The target was a DinB-like domain-containing protein from a Chloroflexia bacterium.

Target sequence: MPESTPSPAVAEAIARIERSWQRLNAELDQIPRQRMLESGAVGVWSIKDLLGHIAYWDSEALGAGQRHLAGEPDPDYDFDAINAREAALRADRGLDEQWAEMNQAHQAVVAYVRAQSGDEPTALGLCGCLEGYTHEHYDTHAADVRAWRDRAGL

Starting binder sequence: DEEDEEERRKIKNKRARILMRILRPLYMELYDLIAEQLENPDDEDSEERKERIEEIEEIIKILARRLAELMWEP

Folding the sequences together gives this model.
Amino acid sequence: MPESTPSPAVAEAIARIERSWQRLNAELDQIPRQRMLESGAVGVWSIKDLLGHIAYWDSEALGAGQRHLAGEPDPDYDFDAINAREAALRADRGLDEQWAEMNQAHQAVVAYVRAQSGDEPTALGLCGCLEGYTHEHYDTHAADVRAWRDRAGL
Amino acid sequence: DEEDEEERRKIKNKRARILMRILRPLYMELYDLIAEQLENPDDEDSEERKERIEEIEEIIKILARRLAELMWEP
């Protein structure tokens, strides 16, 4: 099913999310695969753990978007508890599986925004809702990955 | 101890929720202004609107960095 062509404003909002995604992946692409399992790259996490962390919050962004459109509040997140729980659930996943999950979660968020493109106020409100889970989150972790690359000589 | 750590965690989570509630309407205003600027790039309000966009982007940068410290760092 073809999506509606987004307005220039919706296209720009999506582009801001995609540019931050590209900045994150530019950092990740410089890391040898064998180094992605080393603990301590970001706090206590390996890069593989970080991929799962990003995947989880992109998946939560879909729920947040649905709640936003329904006029429902966000849950009272316990961020540290959620982050620890989700890392533990993914601890035994392979790197390729975790990378695929992250990419699929990102694509689902973008697809969700694009599906609203025929209604500009709705799509822009949704982008505003999603920024903390996506654009801001990706840039935060792109900086974290860059800092680890510098420490590791990568 | 355990009780003090739980209280610190509750405060951290509350501050993050407050920042999220502040940031969302700022992003909504930002995108509304971007939409207007793209639709009417040469109207008499264009320069003031650009200045407001820049102002909101700077505010968001400050608050979003603070939020990231609360949400994604131990």
């Amino acid at each position: 099913m073809p999506e509606s062509t987004p307005s220039p404003a919706v296209a720009e909002a999506i582009a801001r999310i995609e540019r931050s995604w590209q900045r994150l992946n530019a950092e990740l692409d410089q890391i040898p695969r064998q180094r992605m399992l080393e603990s301590g790259a970001v706090g206590v996490w390996s890069i593989k753990d970080l991929l799962g962390h990003i995947a989880y919050w992109d998946s939560e962004a879909l729920g947040a978007g649905q709640r936003h459109l329904a006029g429902e509040p966000d849950p009272d997140y316990d961020f540290d508890a959620i982050n620890a729980r989700e890392a533990a659930l993914r601890a035994d996943r392979g790197l390729d599986e975790q990378w695929a999950e992250m990419n699929q979660a990102h694509q689902a968020v973008v697809a969700y925004v694009r599906a609203q493109s025929g209604d500009e106020p709705t799509a822009l409100g949704l982008c505003g809702c999603l920024e903390g889970y996506t654009h801001e989150h990706y840039d935060t972790h792109a900086a974290d990955v860059r800092a680890w690359r510098d420490r590791a000589g990568l | 101890d355990e009780e003090d750590e739980e209280e610190r965690r509750k405060i951290k989570n509350k501050r993050a929720r407050i920042l999220m509630r502040i940031l969302r309407p700022l992003y909504m205003e930002l995108y509304d202004l971007i939409a207007e600027q793209l639709e009417n790039p040469d109207d008499e309000d264009s320069e003031e609107r650009k200045e407001r966009i820049e102002e909101i982007e700077e505010i968001i940068k400050i608050l979003a960095r603070r939020l990231a410290e609360l949400m994604w760092e131990p």

All structures and binding outcomes described here were computed by a predictive model, and none was measured.

## Mutant 1

Mutant p.Tyr31Asn/p.Ala68Lys was predicted to show diminished binding. In the binder's first helix, Tyr31 had covered target Ala13, Arg16, Leu124, Cys127, Gly128 and Glu131, hydrogen-bonding to the last. Asparagine reached only Arg16 and Leu124. In the second helix, Lys68 added a salt bridge to target Asp144, which apparently could not offset the lost coverage. Both edits were dropped.

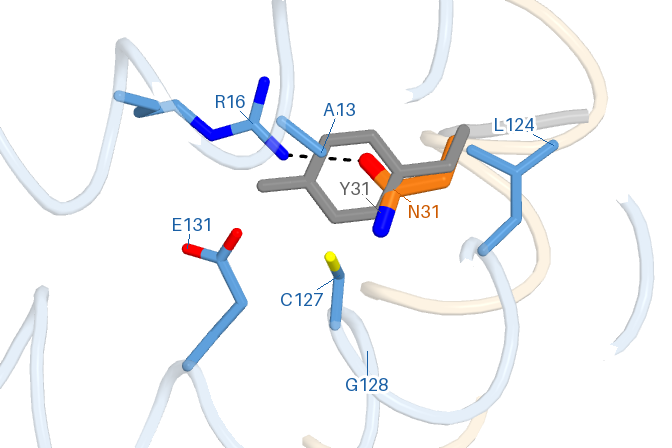
Binder p.Tyr31Asn near target Arg16, Leu124 and Glu131, with the old side chain gray, the new one orange and target residues blue. Here and below, any dashes link polar atoms that lie close in one sampled model; the discussion ignores those that don't recur across predictions.

## Mutant 2

The edits p.Tyr27His/p.Ala35Ile left a weaker predicted binder. Histidine stayed against target Gly128, Glu131 and Glu136 but lacked the tyrosine's hydrogen bond to Glu136. Ile35 reached target Pro8 and Ala9 while binder Leu38 lost them, so the added bulk mostly exchanged one contact for another.

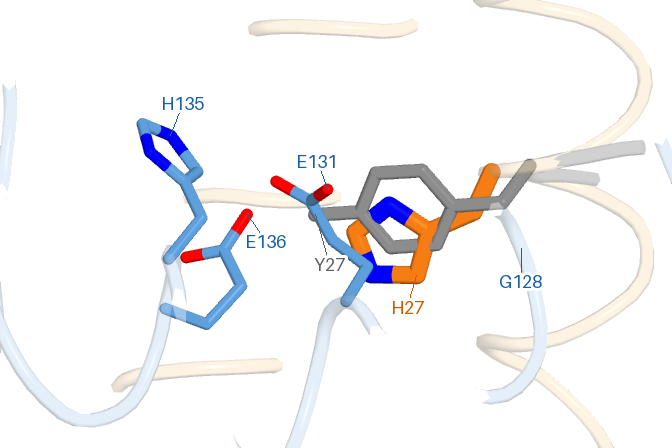
Binder p.Tyr27His beside target Gly128, Glu131 and Glu136.

## Mutant 3

With p.Glu57Ala/p.Ala64Pro, predicted binding came out far weaker than for the best design so far, and no reliable complex emerged. Binder Glu57 had formed a salt bridge with target Arg16, and binder Ala64 had rested against target Glu136. Alanine removed the charge, and proline, which cannot donate a backbone hydrogen bond, may have distorted the second helix.

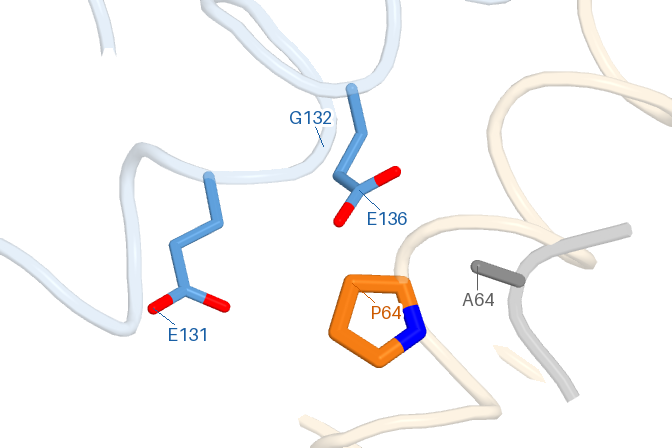
Binder p.Ala64Pro, overlaid near target Glu131, Gly132 and Glu136.

## Mutant 4

The p.Arg9His/p.Ala35Val variant was predicted to engage the target less strongly than the starting design did. His9 gained a hydrogen bond to target Asp80 but gave up a dependable positive charge near an acidic loop. Val35, like isoleucine before it, took over target Pro8 and Ala9 from binder Leu38, suggesting that the two positions competed for one surface.

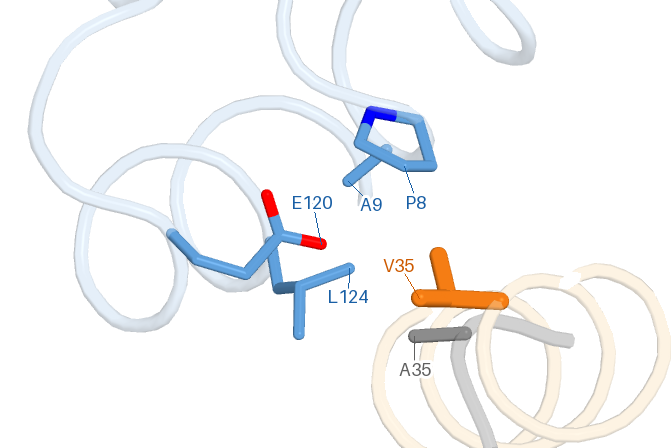
Binder p.Ala35Val with target Pro8, Ala9, Glu120 and Leu124.

## Mutant 5

Relative to the starting design, p.Tyr31Phe/p.Pro74Gln strengthened the predicted association. Phenylalanine kept the tyrosine's whole footprint without its hydrogen bond to target Glu131, so the hydroxyl appeared dispensable. At the binder's C-terminus, where proline had made no lasting contact, Gln74 met target Gly43. Either edit could have supplied the gain, and this mutant became the best design so far.

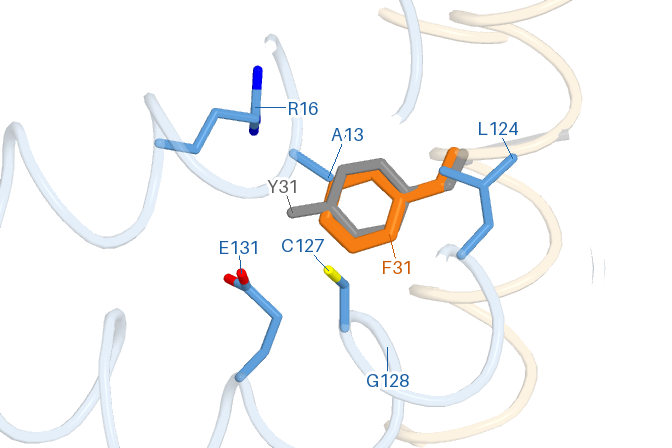
Binder p.Tyr31Phe among target Ala13, Arg16, Leu124, Cys127 and Glu131.

## Mutant 6

The predicted effect of p.Asn13Asp/p.Ala16Leu was strongly unfavorable. Binder Asn13 had hydrogen-bonded to target Asp78 and the Phe79 backbone, while binder Ala16 lay against Phe79. The binder now adopted a different pose, in which neither position held a steady contact. Aspartate may have been repelled by the acidic loop, and leucine may have crowded Phe79.

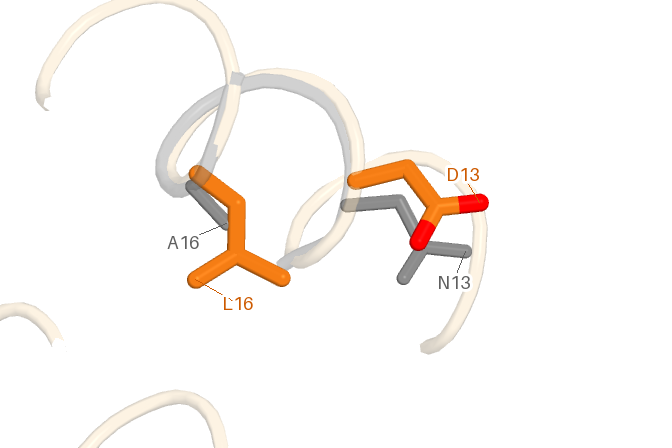
Binder p.Asn13Asp/p.Ala16Leu, with the old binder laid onto the new pose and no target residue close enough to draw.

## Mutant 7

Mutant p.Arg17Tyr/p.Phe31Gln had sharply diminished predicted binding and could not be placed with confidence. Tyrosine removed the charge that had paired binder Arg17 with target Asp76. Glutamine substituted a polar amide for the ring covering target Ala13, Leu124 and Cys127, plausibly a poor match for those nonpolar residues.

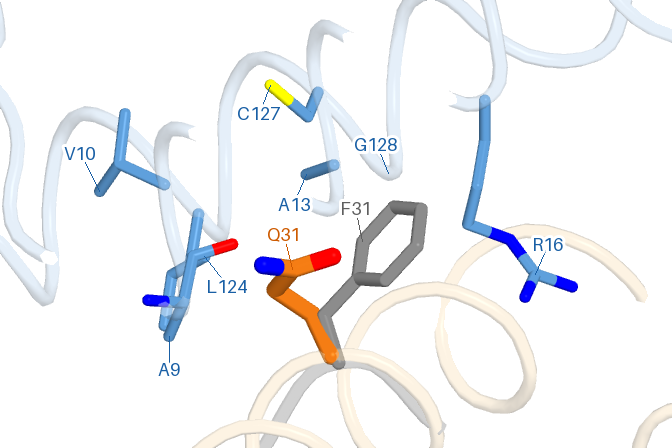
Binder p.Phe31Gln, laid onto the earlier pose near target Ala13, Arg16, Leu124 and Cys127.

## Mutant 8

The edits p.Asn13Ser/p.Leu30Ala left a much weaker predicted binder, in a different pose with neither residue steadily touching the target. Serine was probably too short to reproduce the asparagine's bonds to target Asp78 and Phe79. Binder Leu30 had only grazed target Arg16, although it might also have supported the binder's fold.

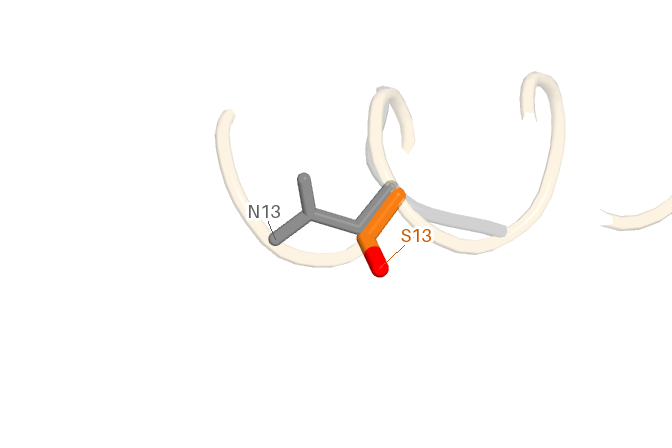
Binder p.Asn13Ser, with the old binder laid onto the new pose and no target residue within drawing range.

## Mutant 9

With p.Ala16Leu/p.Phe31Asn, predicted binding came out far weaker than for the best design so far. Binder Leu16 still touched target Phe79, but Asn31 replaced the ring's broad coverage with a hydrogen bond to target Arg16. Binder Glu57 and Met71 also lost their bonds to target Arg16 and Asn83, respectively. A polar amide again seemed ill-suited to position 31.

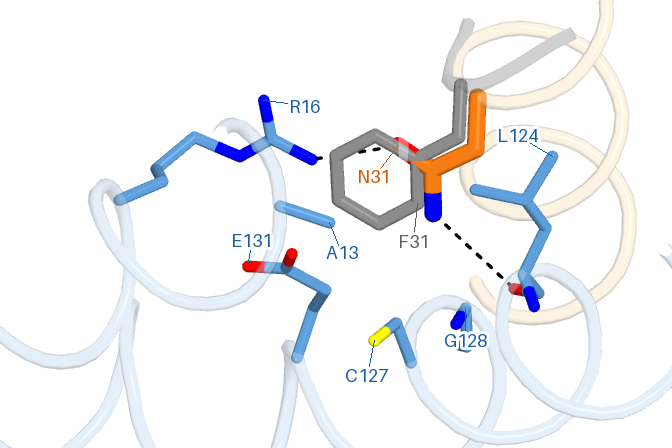
Binder p.Phe31Asn facing target Ala13, Arg16, Leu124 and Cys127.

## Mutant 10

The p.Asn13Asp/p.Tyr27Gln variant was predicted to engage the target far less strongly than the best design so far, with no dependable pose. Aspartate put a negative charge where asparagine had bonded to target Asp78. Glutamine removed the ring that had spanned target Gly128, Glu131 and Glu136. Either could have unseated the first helix.

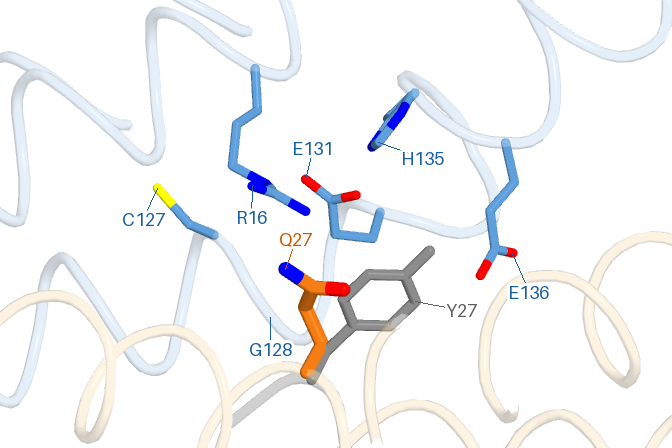
Binder p.Tyr27Gln, laid onto the earlier pose beside target Gly128, Glu131 and Glu136.

## Mutant 11

Relative to the best design so far, p.Ile60Met/p.Met71Leu greatly weakened the predicted association and left the pose uncertain. Binder Ile60 had only brushed target Glu136. Binder Met71 had lain against target Phe79, with its backbone bonded to target Asn83. Branched leucine may have fitted less well, but the contacts did not explain so large a loss.

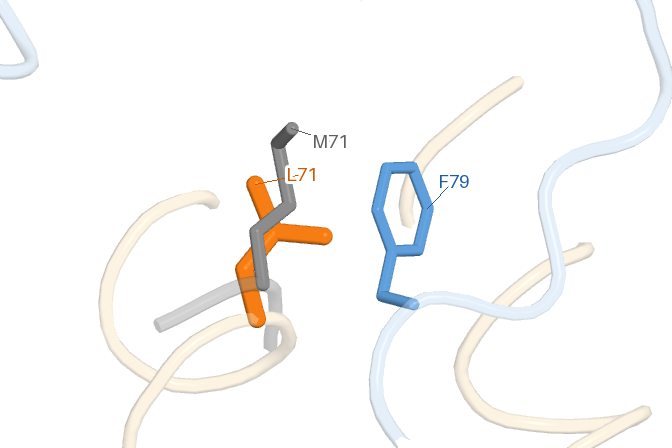
Binder p.Met71Leu, laid onto the earlier pose next to target Phe79.

## Mutant 12

The predicted effect of p.Leu30Ile/p.Ala64Glu was strongly unfavorable, and no convincing complex formed. Binder Leu30 had been marginal to the interface, whereas binder Ala64 had sat directly against target Glu136. A larger, negative side chain there probably brought both crowding and repulsion.

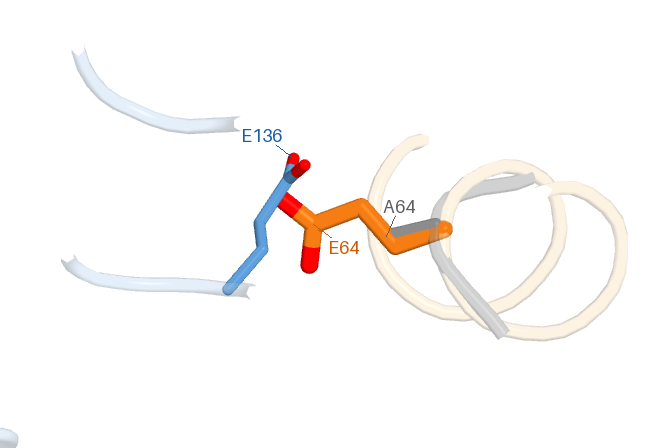
Binder p.Ala64Glu, laid onto the earlier pose opposite target Glu136.

## Mutant 13

Mutant p.Ala16Gly/p.Tyr27Leu showed greatly diminished predicted binding, without a trustworthy pose. Glycine removed the methyl group touching target Phe79 and may have loosened the helix. Leucine offered neither the tyrosine's flat face nor its hydrogen bond to target Glu136.

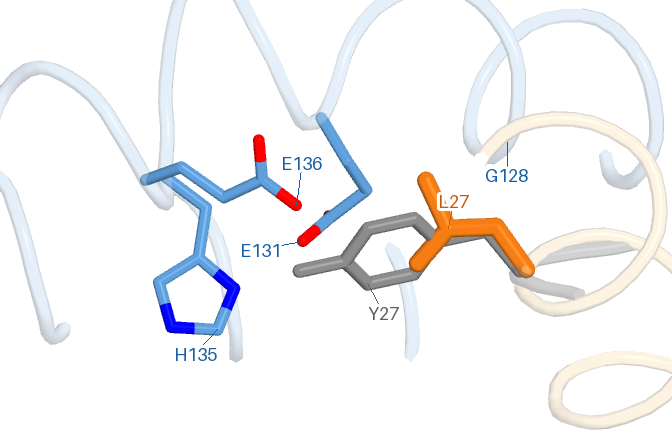
Binder p.Tyr27Leu, laid onto the earlier pose near target Gly128, Glu131 and Glu136.

## Mutant 14

The edits p.Phe31Ala/p.Ile34Met left a predicted binder about as good as the best design so far, in a shifted pose. Ala31 gave up the ring's contacts, but Met34, replacing a peripheral isoleucine, settled against target Glu120, Pro121 and Leu124. Binder Leu30 also reached Leu124. This new packing may have compensated for the missing ring, but the edits were not kept.

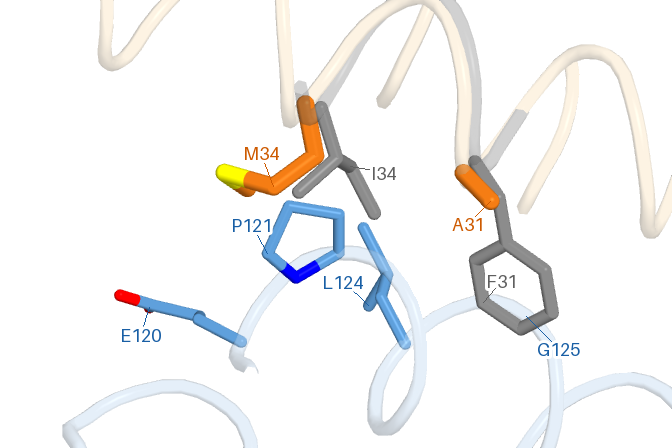
Binder p.Phe31Ala/p.Ile34Met near target Glu120, Pro121, Leu124 and Gly125, with the old binder laid onto the new pose.

## Mutant 15

With p.Met20Arg/p.Phe31Leu, predicted binding came out stronger than for the best design so far. Arg20 preserved the methionine's contacts with target Tyr77 and Phe79, while adding a salt bridge to target Asp74 and a hydrogen bond to target Tyr133. Its long stem and charged tip seemed to suit this mixed aromatic and acidic site. Leu31 remained nonpolar but touched only target Ala13 and Cys127. The contacts pointed to arginine, though neither edit was tested alone, and both were carried forward.

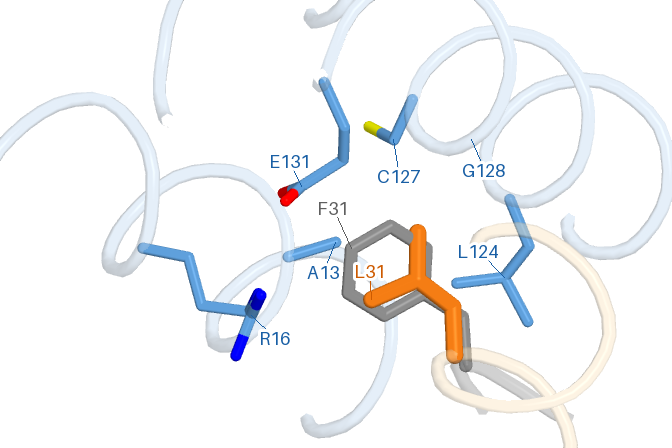
Binder p.Phe31Leu with target Ala13, Arg16, Leu124 and Cys127.

## Mutant 16

The p.Leu38Tyr/p.Ala68Tyr variant was predicted to engage the target far less strongly than the best design so far. Binder position 38 moved from target Glu12 to Pro8. Tyr68 kept the contact with target Thr140 and hydrogen-bonded to Asp144, but binder Asn13 lost its bond to the target Phe79 backbone. The bulky rings may have disturbed the overall fit.

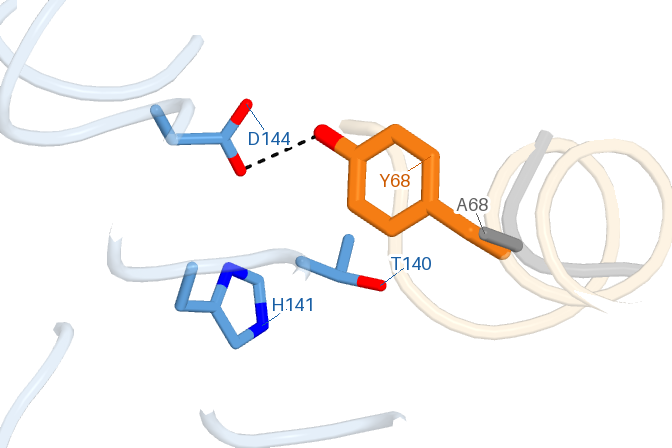
Binder p.Ala68Tyr beside target Thr140, His141 and Asp144.

## Mutant 17

Relative to the best design so far, p.Ala16Met/p.Ile34Val greatly weakened the predicted association. Binder Met16 still met target Phe79, and Val34 gained contact with target Glu12. However, binder Asn13 traded its bonds to target Asp78 and Phe79 for one to the Tyr77 backbone, and binder Arg20 lost Tyr77. Extra bulk at position 16 may have displaced these neighbors.

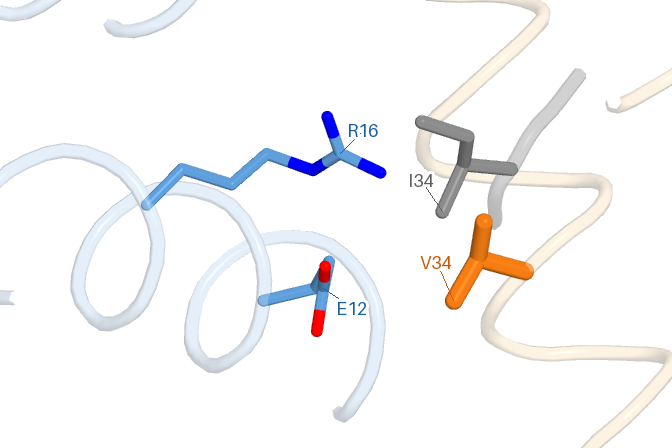
Binder p.Ile34Val near target Glu12 and Arg16.

## Mutant 18

The predicted effect of p.Met28Leu/p.Trp72Phe was unfavorable. Binder position 28 exchanged target Gly128 and Cys129 for Leu124. Phe72 kept target His53 and His137 and touched Trp57, but lost Thr140 and His141, suggesting that a single ring filled this histidine-rich site less completely.

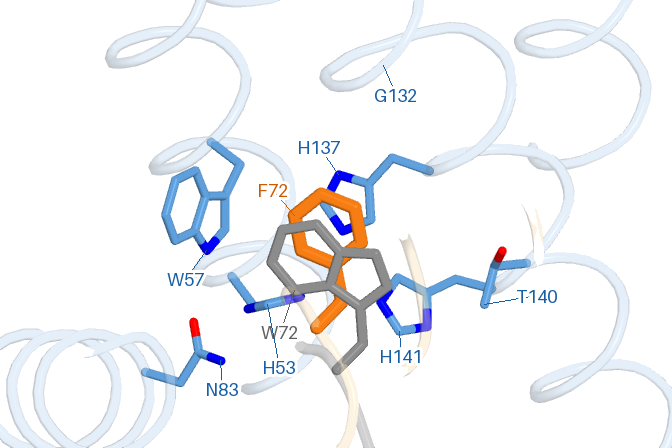
Binder p.Trp72Phe among target His53, Trp57, His137, Thr140 and His141.

## Mutant 19

Mutant p.Leu23Lys/p.Leu31Phe showed enhanced predicted binding. Where binder Leu23 had made no steady contact, lysine formed a salt bridge with target Glu136. Phe31 recovered its broad footprint, and binder Tyr27 hydrogen-bonded to both target Glu131 and Glu136. The individual contributions were not separated, and both edits were kept.

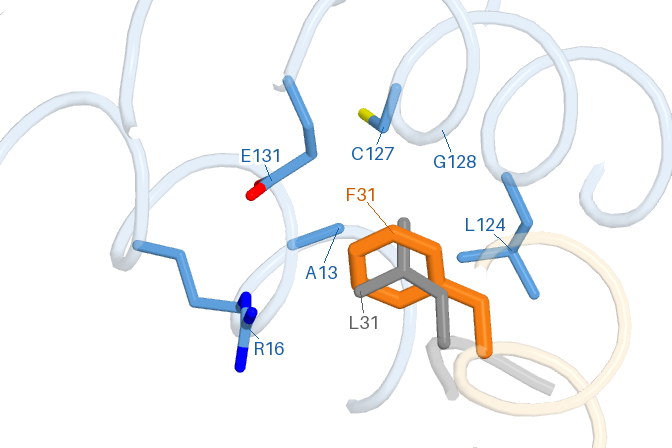
Binder p.Leu31Phe among target Ala13, Arg16, Leu124, Cys127, Gly128 and Glu131.

## What the predictions favored

Mutant 19 was the best design overall. It carried p.Met20Arg/p.Leu23Lys/p.Tyr31Phe/p.Pro74Gln relative to the start and was predicted to bind far better, with a confidently modelled interface.

Final binder sequence: DEEDEEERRKIKNKRARILRRIKRPLYMELFDLIAEQLENPDDEDSEERKERIEEIEEIIKILARRLAELMWEQ

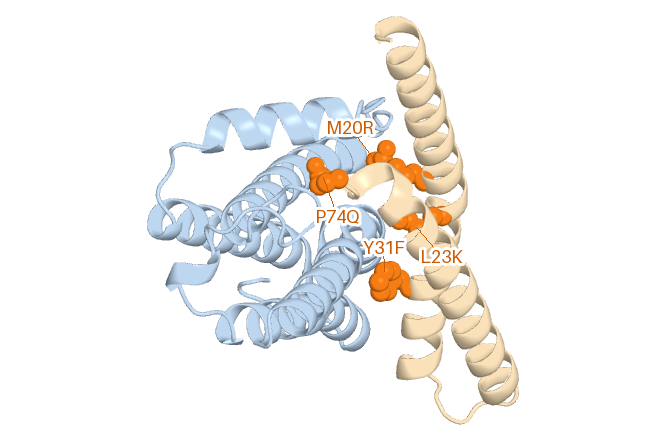
The final complex, with the target pale blue, the binder pale orange and side chains differing from the start as orange spheres.

The predictions favored positive charge along the binder's first helix. Arg9, Lys12 and Arg17 paired with target Asp78, Asp80 and Asp76, respectively, Arg20 and Arg24 with Asp74, and Lys23 with Glu136. Target Arg16 was instead matched by an acid, binder Glu57.

They also favored binder Asn13 for hydrogen bonds to target Asp78 and Phe79, and Tyr27 for Glu131 and Glu136. Binder position 31 suited a hydrophobic residue, with phenylalanine covering the patch around target Leu124 and Cys127 broadly, although leucine and alanine were tolerated alongside other edits. In the second helix, binder Met71 against target Phe79 and Trp72 among the target's histidines appeared worth keeping.

Since all edits came in pairs, the warnings remained inferences. The predictions disfavored polar amides at binder position 31, acids at 13 and 64, proline within the second helix, and every replacement tried for Asn13 or Tyr27. Alanine was preferred at binder positions 16, 35, 64 and 68, where larger side chains accompanied weaker predicted binding even when they added contacts.